The target was pseudoazurin, a blue copper protein from Hyphomicrobiales.

Target sequence: MEEYRVEMLNKAADGRVMAFEPAVIRAQPGDTVTFVAKDKGHNSALMKGGAPEGAETWKGKINEEITVTLSKPGVYMYQCAPHVGMGMIGAIVVGEPANLEAVKGIKYPGKSKAAAEKIFAEIESGG

Starting binder sequence: EEEETEEEKEERERLQLISLRSILDYIQTDPSRDGDDRIKDYVTSLLRSPVPKTRALAARVMRALLRKMAQ

A model of the two together, with the target as the first chain:
Amino acid sequence: MEEYRVEMLNKAADGRVMAFEPAVIRAQPGDTVTFVAKDKGHNSALMKGGAPEGAETWKGKINEEITVTLSKPGVYMYQCAPHVGMGMIGAIVVGEPANLEAVKGIKYPGKSKAAAEKIFAEIESGG
Amino acid sequence: EEEETEEEKEERERLQLISLRSILDYIQTDPSRDGDDRIKDYVTSLLRSPVPKTRALAARVMRALLRKMAQ
Repeated sequence: MEEYRVEMLNKAADGRVMAFEPAVIRAQPGDTVTFVAKDKGHNSALMKGGAPEGAETWKGKINEEITVTLSKPGVYMYQCAPHVGMGMIGAIVVGEPANLEAVKGIKYPGKSKAAAEKIFAEIESGG
Repeated sequence: EEEETEEEKEERERLQLISLRSILDYIQTDPSRDGDDRIKDYVTSLLRSPVPKTRALAARVMRALLRKMAQ
């Protein structure tokens, strides 16, 4: 069991504003991710349609540090609800990204569409 | 095609205020003078919000952003 941490930041080290760091995590079934409320005003919430079928969802409150367990293989696309329009999204890839084409078809508000395309390219490159 | 429910509209409006507040905090605390086009575009989109509180906060955020960039 590996434990991963994703920071919710006003500014990431790579210059992204309102961002998850790292933006893409690769994990295995049974691993956990903790979303760290490093800066105020952020949450982590699974995007509608953004996970493998039958996977459990999550929606943290603003400023809430939550830990999620990833039981099903696939791509999990998540967002910061207040900042998704500015591109504040991230992905967790659990095992094989079998549902990648399905998650490409969900709704990506505002600047999250361009952010998602970068994430998809990273997932497809093997990381 | 999906019509927004009243509950969804209220949540969206609440999130807009949270977003503007967090952007203001970022602008006031980050030492850089960088303007981010995503922030500027987002705040601009809310300057004409039908919600008076949102319009007022968006205007305050825009003024803070422009002042910071001019320093």

All structures and changes in binding were computed, and none was measured.

The first mutant carried I23Y, in helix 1 of the binder, where isoleucine had rested against the target's M86. It was level with the starting design by the score. The tyrosine reached target M18 and H83 as well, while contact with M86 passed from binder Y42 to R38 and I39. The wider reach brought no net benefit, and the starting design remained the parent sequence.

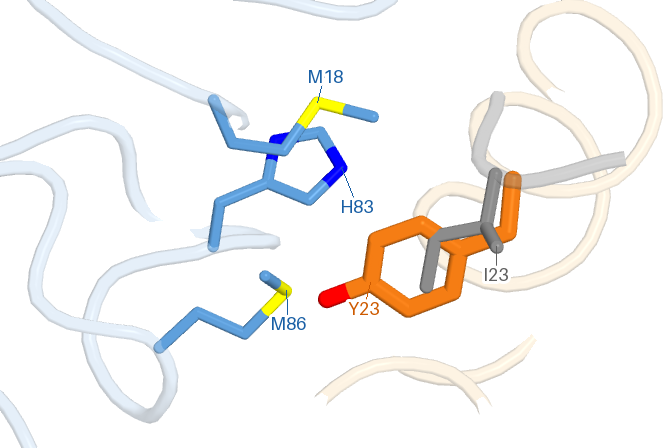
I23Y beside target M18, H83 and M86, with the old side chain in gray, the new one in orange and the target's residues in blue. Dashes in these pictures mark polar contacts in a single prediction; only those that persist from model to model count as bonds in the text.

In helix 2, I39Q replaced a side chain that lay against the target's V17. This mutant was expected to be a much weaker binder and was dropped. It could not be placed on the target with confidence, so its contacts were unknown. A polar amide was probably a poor replacement for a hydrocarbon next to valine.

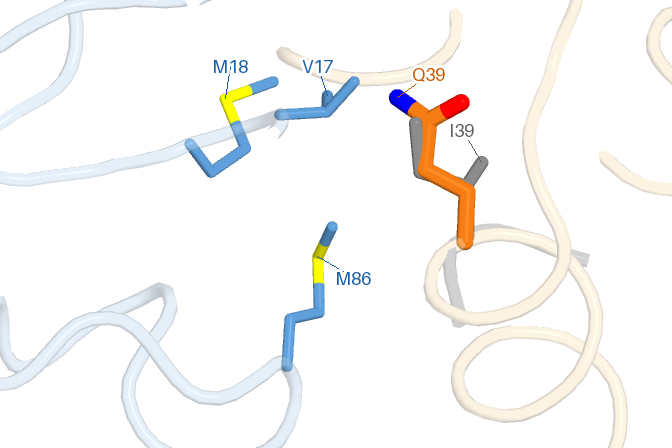
I39Q, shown with target V17, M18 and M86.

Y26K exchanged the helix 1 ring that covered target N10, V17 and M18 for a lysine. The mutant was inferior by the score and was set aside. K26 kept no lasting contact, and the hydrogen bond to target H83 moved from binder S22 to S19. A flexible, charged chain apparently could not replace a broad ring on this largely nonpolar surface.

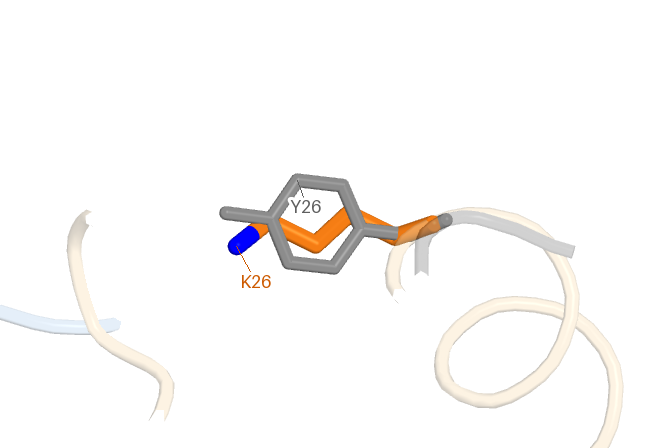
Y26K, with the old binder laid onto the new pose and no target residue near enough to draw.

The substitution S22T added a methyl group to a helix 1 serine that hydrogen-bonded to the target's H83. A stronger binder was expected, and this mutant became the parent sequence. T22 nestled against target M18 and H83 without that hydrogen bond; binder R38 also gained target M86, while Y26 lost N10. Nonpolar contact seemed to be worth more here than the serine's polar link.

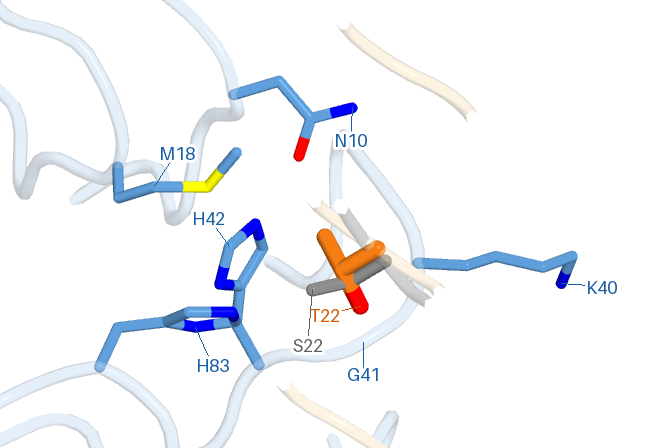
S22T among target N10, M18, K40, G41, H42 and H83.

Next came I18Y, at a helix 1 position that touched target G41, I62 and P82. By the score it was inferior to the parent sequence, and it was discarded. Tyrosine met the same residues, but binder S19 lost its hydrogen bond to the target's P82 backbone, and T22 traded its snug fit against M18 and H83 for a hydrogen bond to H83. The bulkier ring may have shifted the helix, at a cost that new contacts from binder Y26 and R38 did not repay.

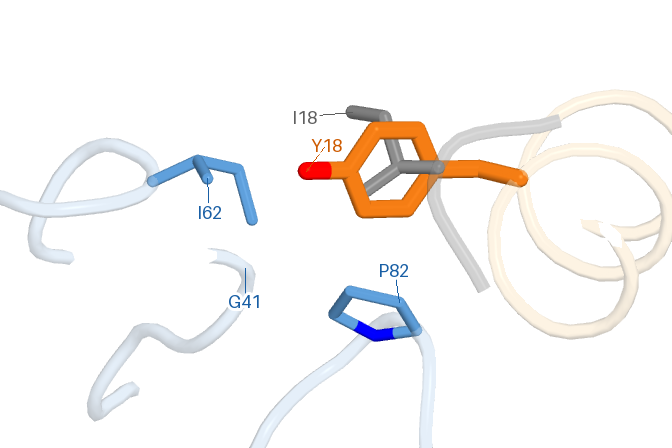
I18Y, drawn with target G41, I62 and P82.

D30R reversed a charge in the binder loop between helices 1 and 2, where the aspartate formed a salt bridge with target K11. The mutant was far inferior by the score and was not kept. Arginine found no stable partner, and binder S32 and D34 also lost contacts with K11. A positive charge beside the lysine probably unsettled the whole cluster around it.

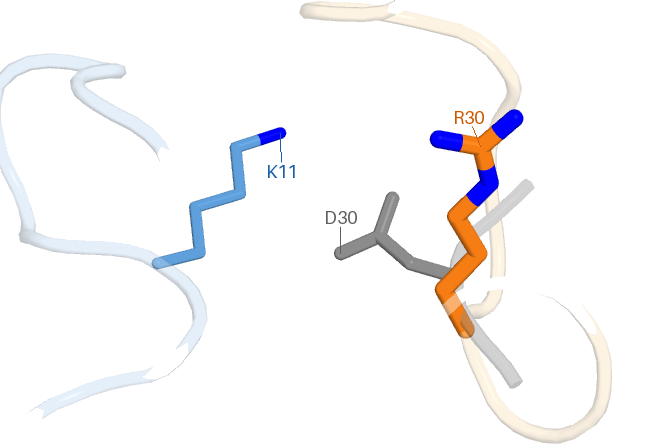
D30R and the target's K11.

Y26E put an acid in place of the tyrosine, which in this parent sequence lay across target K11, V17 and M18. A much weaker binder was expected, and the tyrosine stayed. The model gave no reliable placement for the complex. Since both charges had fared poorly here, loss of the ring's nonpolar surface was the likeliest shared cause.

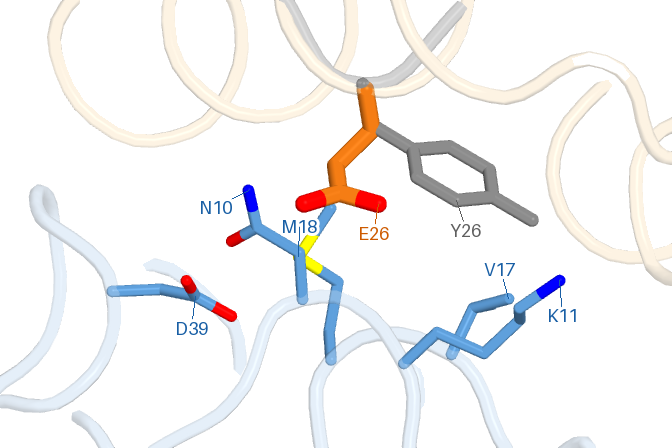
Y26E laid onto the earlier design's pose, with target N10, K11, V17, M18 and D39.

Back in the loop, D34S removed an aspartate that both touched the target's K11 and formed a salt bridge with it. This mutant proved far inferior by the score and was dropped. Serine made no persistent contact, and binder R38 left target M86, although Y26 gained N10 and both D36 and I39 gained V17. The short, neutral side chain presumably could not hold the lysine.

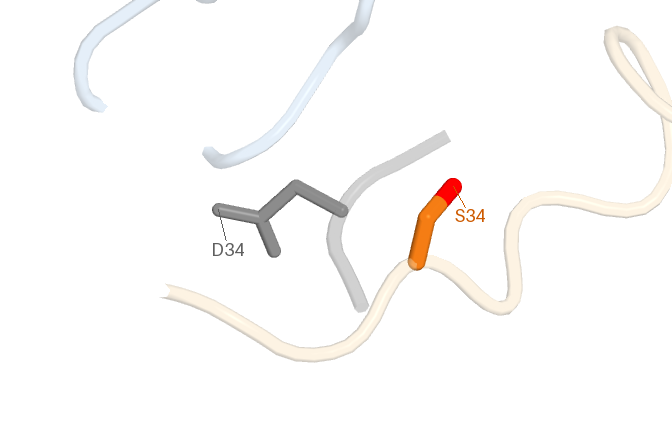
D34S, with the old binder laid onto the new pose and no target residue within drawing distance.

D34E lengthened the same partner of target K11 by a methylene group while keeping its charge. The mutant was expected to be a weaker binder, so D34 was retained. Glutamate only grazed target K11, G15 and V17. Together with the serine result, this suggested that the position depended on aspartate's geometry as well as its charge.

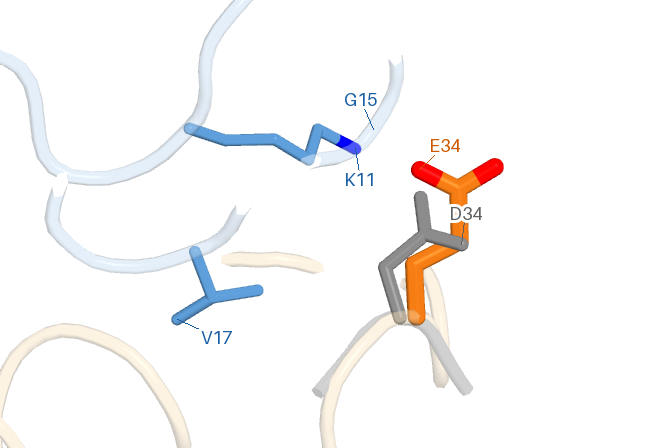
D34E near target K11, G15 and V17.

In helix 2, R38K altered an arginine that leaned on target M86 and K111 and hydrogen-bonded to the M86 backbone. The score did not separate this mutant from the parent sequence, which stood. Lysine preserved those contacts and added a hydrogen bond to the target's V17 backbone, while binder I18 lost target I62. Either long, flexible hydrogen-bond donor appeared able to do the job.

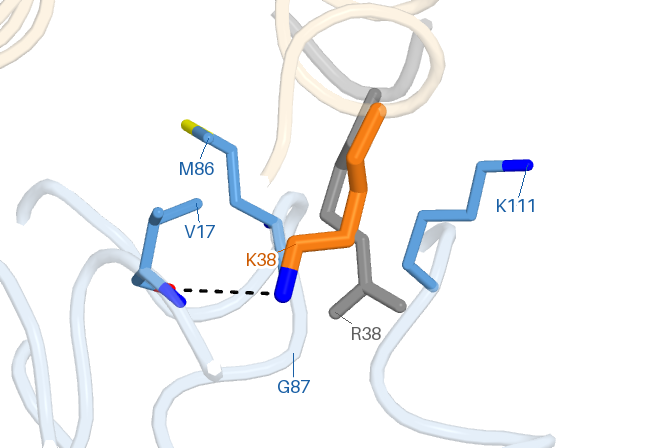
R38K, shown with target V17, M86, G87 and K111.

Y42Q placed a glutamine where a helix 2 tyrosine had bordered the target's M86. The mutant was superior by the score and was carried forward. Q42 still touched M86. Elsewhere, binder S19 switched its hydrogen bond from the target's P82 backbone to H83, Y26 and D36 picked up target N10 and V17 respectively, and D34 lost its hold on K11. These mixed changes did not clearly explain the gain, though a slimmer side chain may have let the helices settle more comfortably.

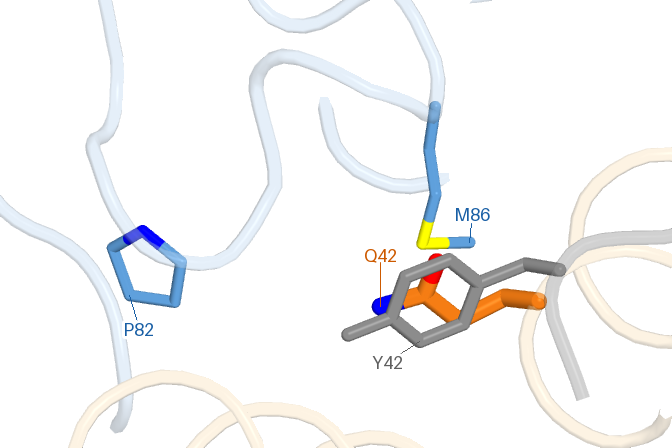
Y42Q beside target P82 and M86.

P52A changed a helix 3 proline that had no consistent contact with the target. The mutant was expected to bind about as well as the parent sequence and was not adopted. Alanine likewise stayed clear of the target, as suited a position outside the interface.

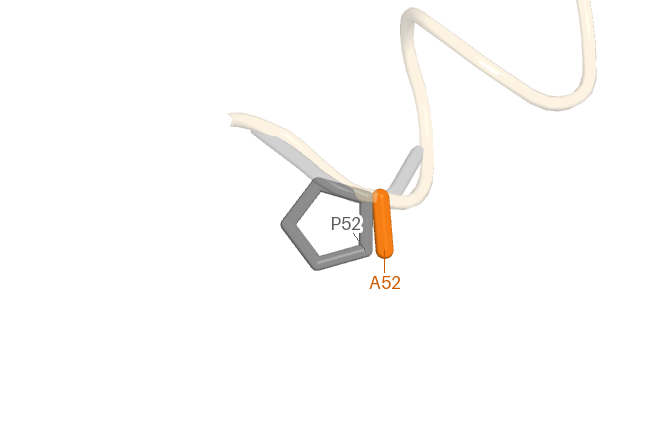
P52A, with no target residue close enough to be drawn.

With I23F, the mutant again carried a ring in place of the isoleucine that touched target M86. It was expected to be a stronger binder and became the parent sequence. Phenylalanine spanned target M18, H83 and M86. Binder I18 gained target G41, I39 gained M86 and D34 recovered its salt bridge with K11, while the recent contacts of S19, Y26 and D36 lapsed. Tyrosine had reached the same residues without benefit, perhaps because its hydroxyl suited the methionines poorly. However, it had been tested before S22T and Y42Q, so the background could also have mattered.

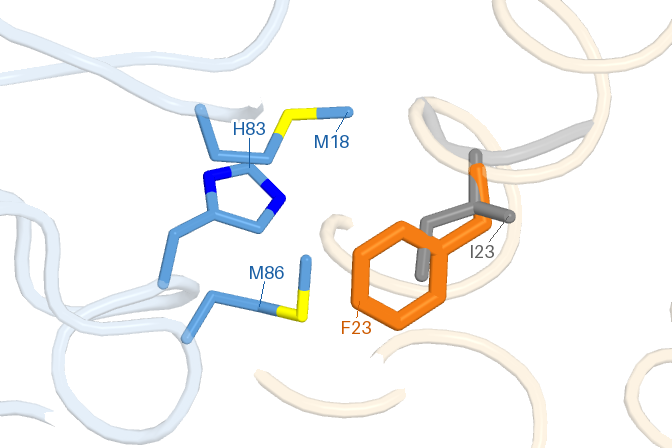
I23F against target M18, H83 and M86.

G35N gave a side chain to a loop glycine that only brushed target V17 and M86. By the score the mutant was far inferior, and glycine was kept. Asparagine hydrogen-bonded to the target's G15 backbone and lay against V17, while binder R38 lost target K111. The contacts alone did not account for so large a drop; the loop may have needed glycine's small size or backbone freedom.

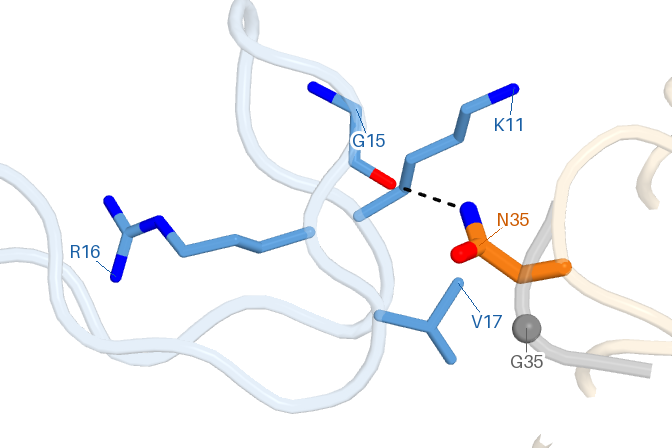
G35N with target K11, G15, R16 and V17.

In the same loop, S32Y replaced a serine that hydrogen-bonded to the target's K11. This mutant was expected to bind much more weakly and was rejected. Tyrosine formed no steady interaction with the target. Its hydroxyl, on the far end of a large ring, probably could not reach the spot that serine's had occupied.

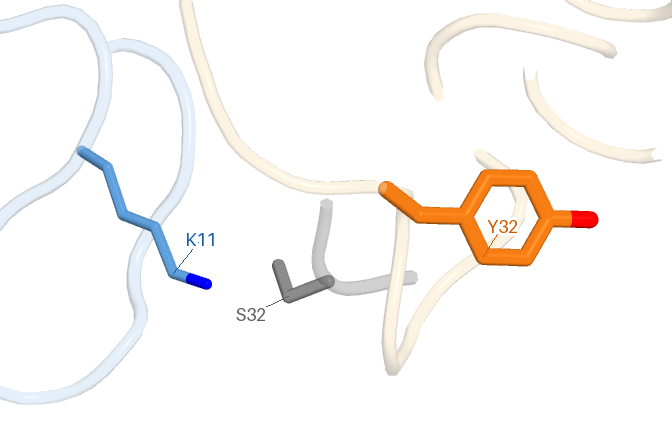
S32Y and the target's K11.

L15M swapped one nonpolar side chain for another in helix 1, where leucine sat against target A81 and P82. The two sequences were comparable by the score, so leucine stayed. Methionine kept those contacts and extended to target I62, suggesting that this site accepted either shape without rewarding the extra reach.

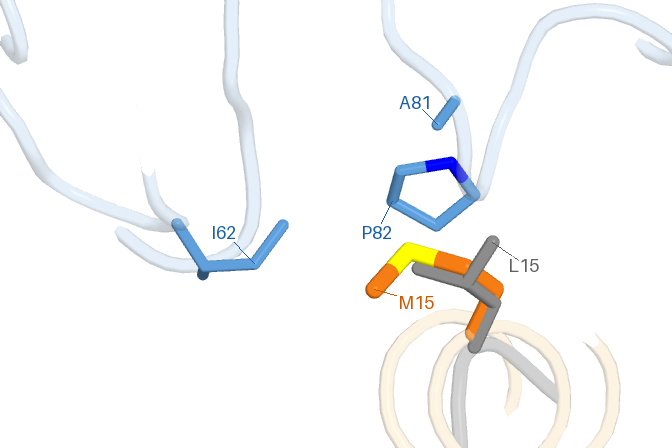
L15M alongside target I62, A81 and P82.

R38W put an indole in place of the arginine that touched target M86 and K111 and hydrogen-bonded to the M86 backbone. The mutant was inferior by the score and was not taken forward. Tryptophan lay against target G85, M86 and K111 but lacked the hydrogen bond, and binder Q42 lost M86. Since lysine had kept that bond and been tolerated, the missing bond or the ring's bulk was the likely cost.

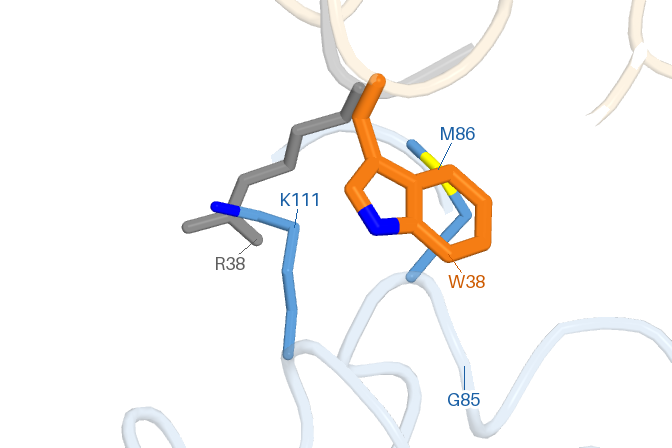
R38W, drawn with target G85, M86 and K111.

The best design overall combined S22T, Y42Q and I23F. It was far superior to the starting design by the score, and its interface was predicted with confidence.

Final binder sequence: EEEETEEEKEERERLQLISLRTFLDYIQTDPSRDGDDRIKDQVTSLLRSPVPKTRALAARVMRALLRKMAQ

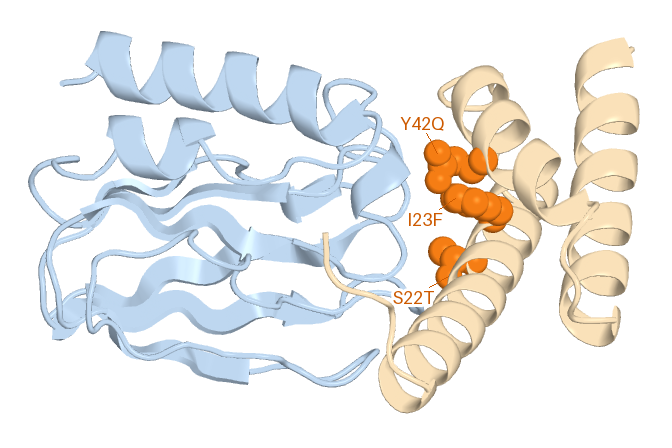
The whole final complex, with the target in pale blue, the binder in pale orange and the side chains that differ from the start as orange spheres.

The predictions favored nonpolar cover for the target's patch of V17, M18, H83 and M86. The binder supplied it with threonine at 22, phenylalanine at 23, tyrosine at 26 and isoleucine at 39. Beside that patch, target P82 and its neighbors suited leucine or methionine at binder position 15 and isoleucine at 18. Binder S19 also touched target P82, and binder E11 formed a salt bridge with target K59, but neither was varied.

Around the target's K11, the predictions favored a loop of short polar side chains, with aspartate at binder positions 30 and 34 and serine at 32, along with glycine at 35. Near target M86, they favored arginine or lysine at binder position 38, able to bond to the target backbone, and glutamine over tyrosine at 42.

The binder changes to avoid, by these predictions, were a charge at 26, a polar amide at 39, large rings at 18, 32 or 38, and disturbance of the loop, whether by reversing the charge at 30, altering the acid at 34 or adding a side chain at 35.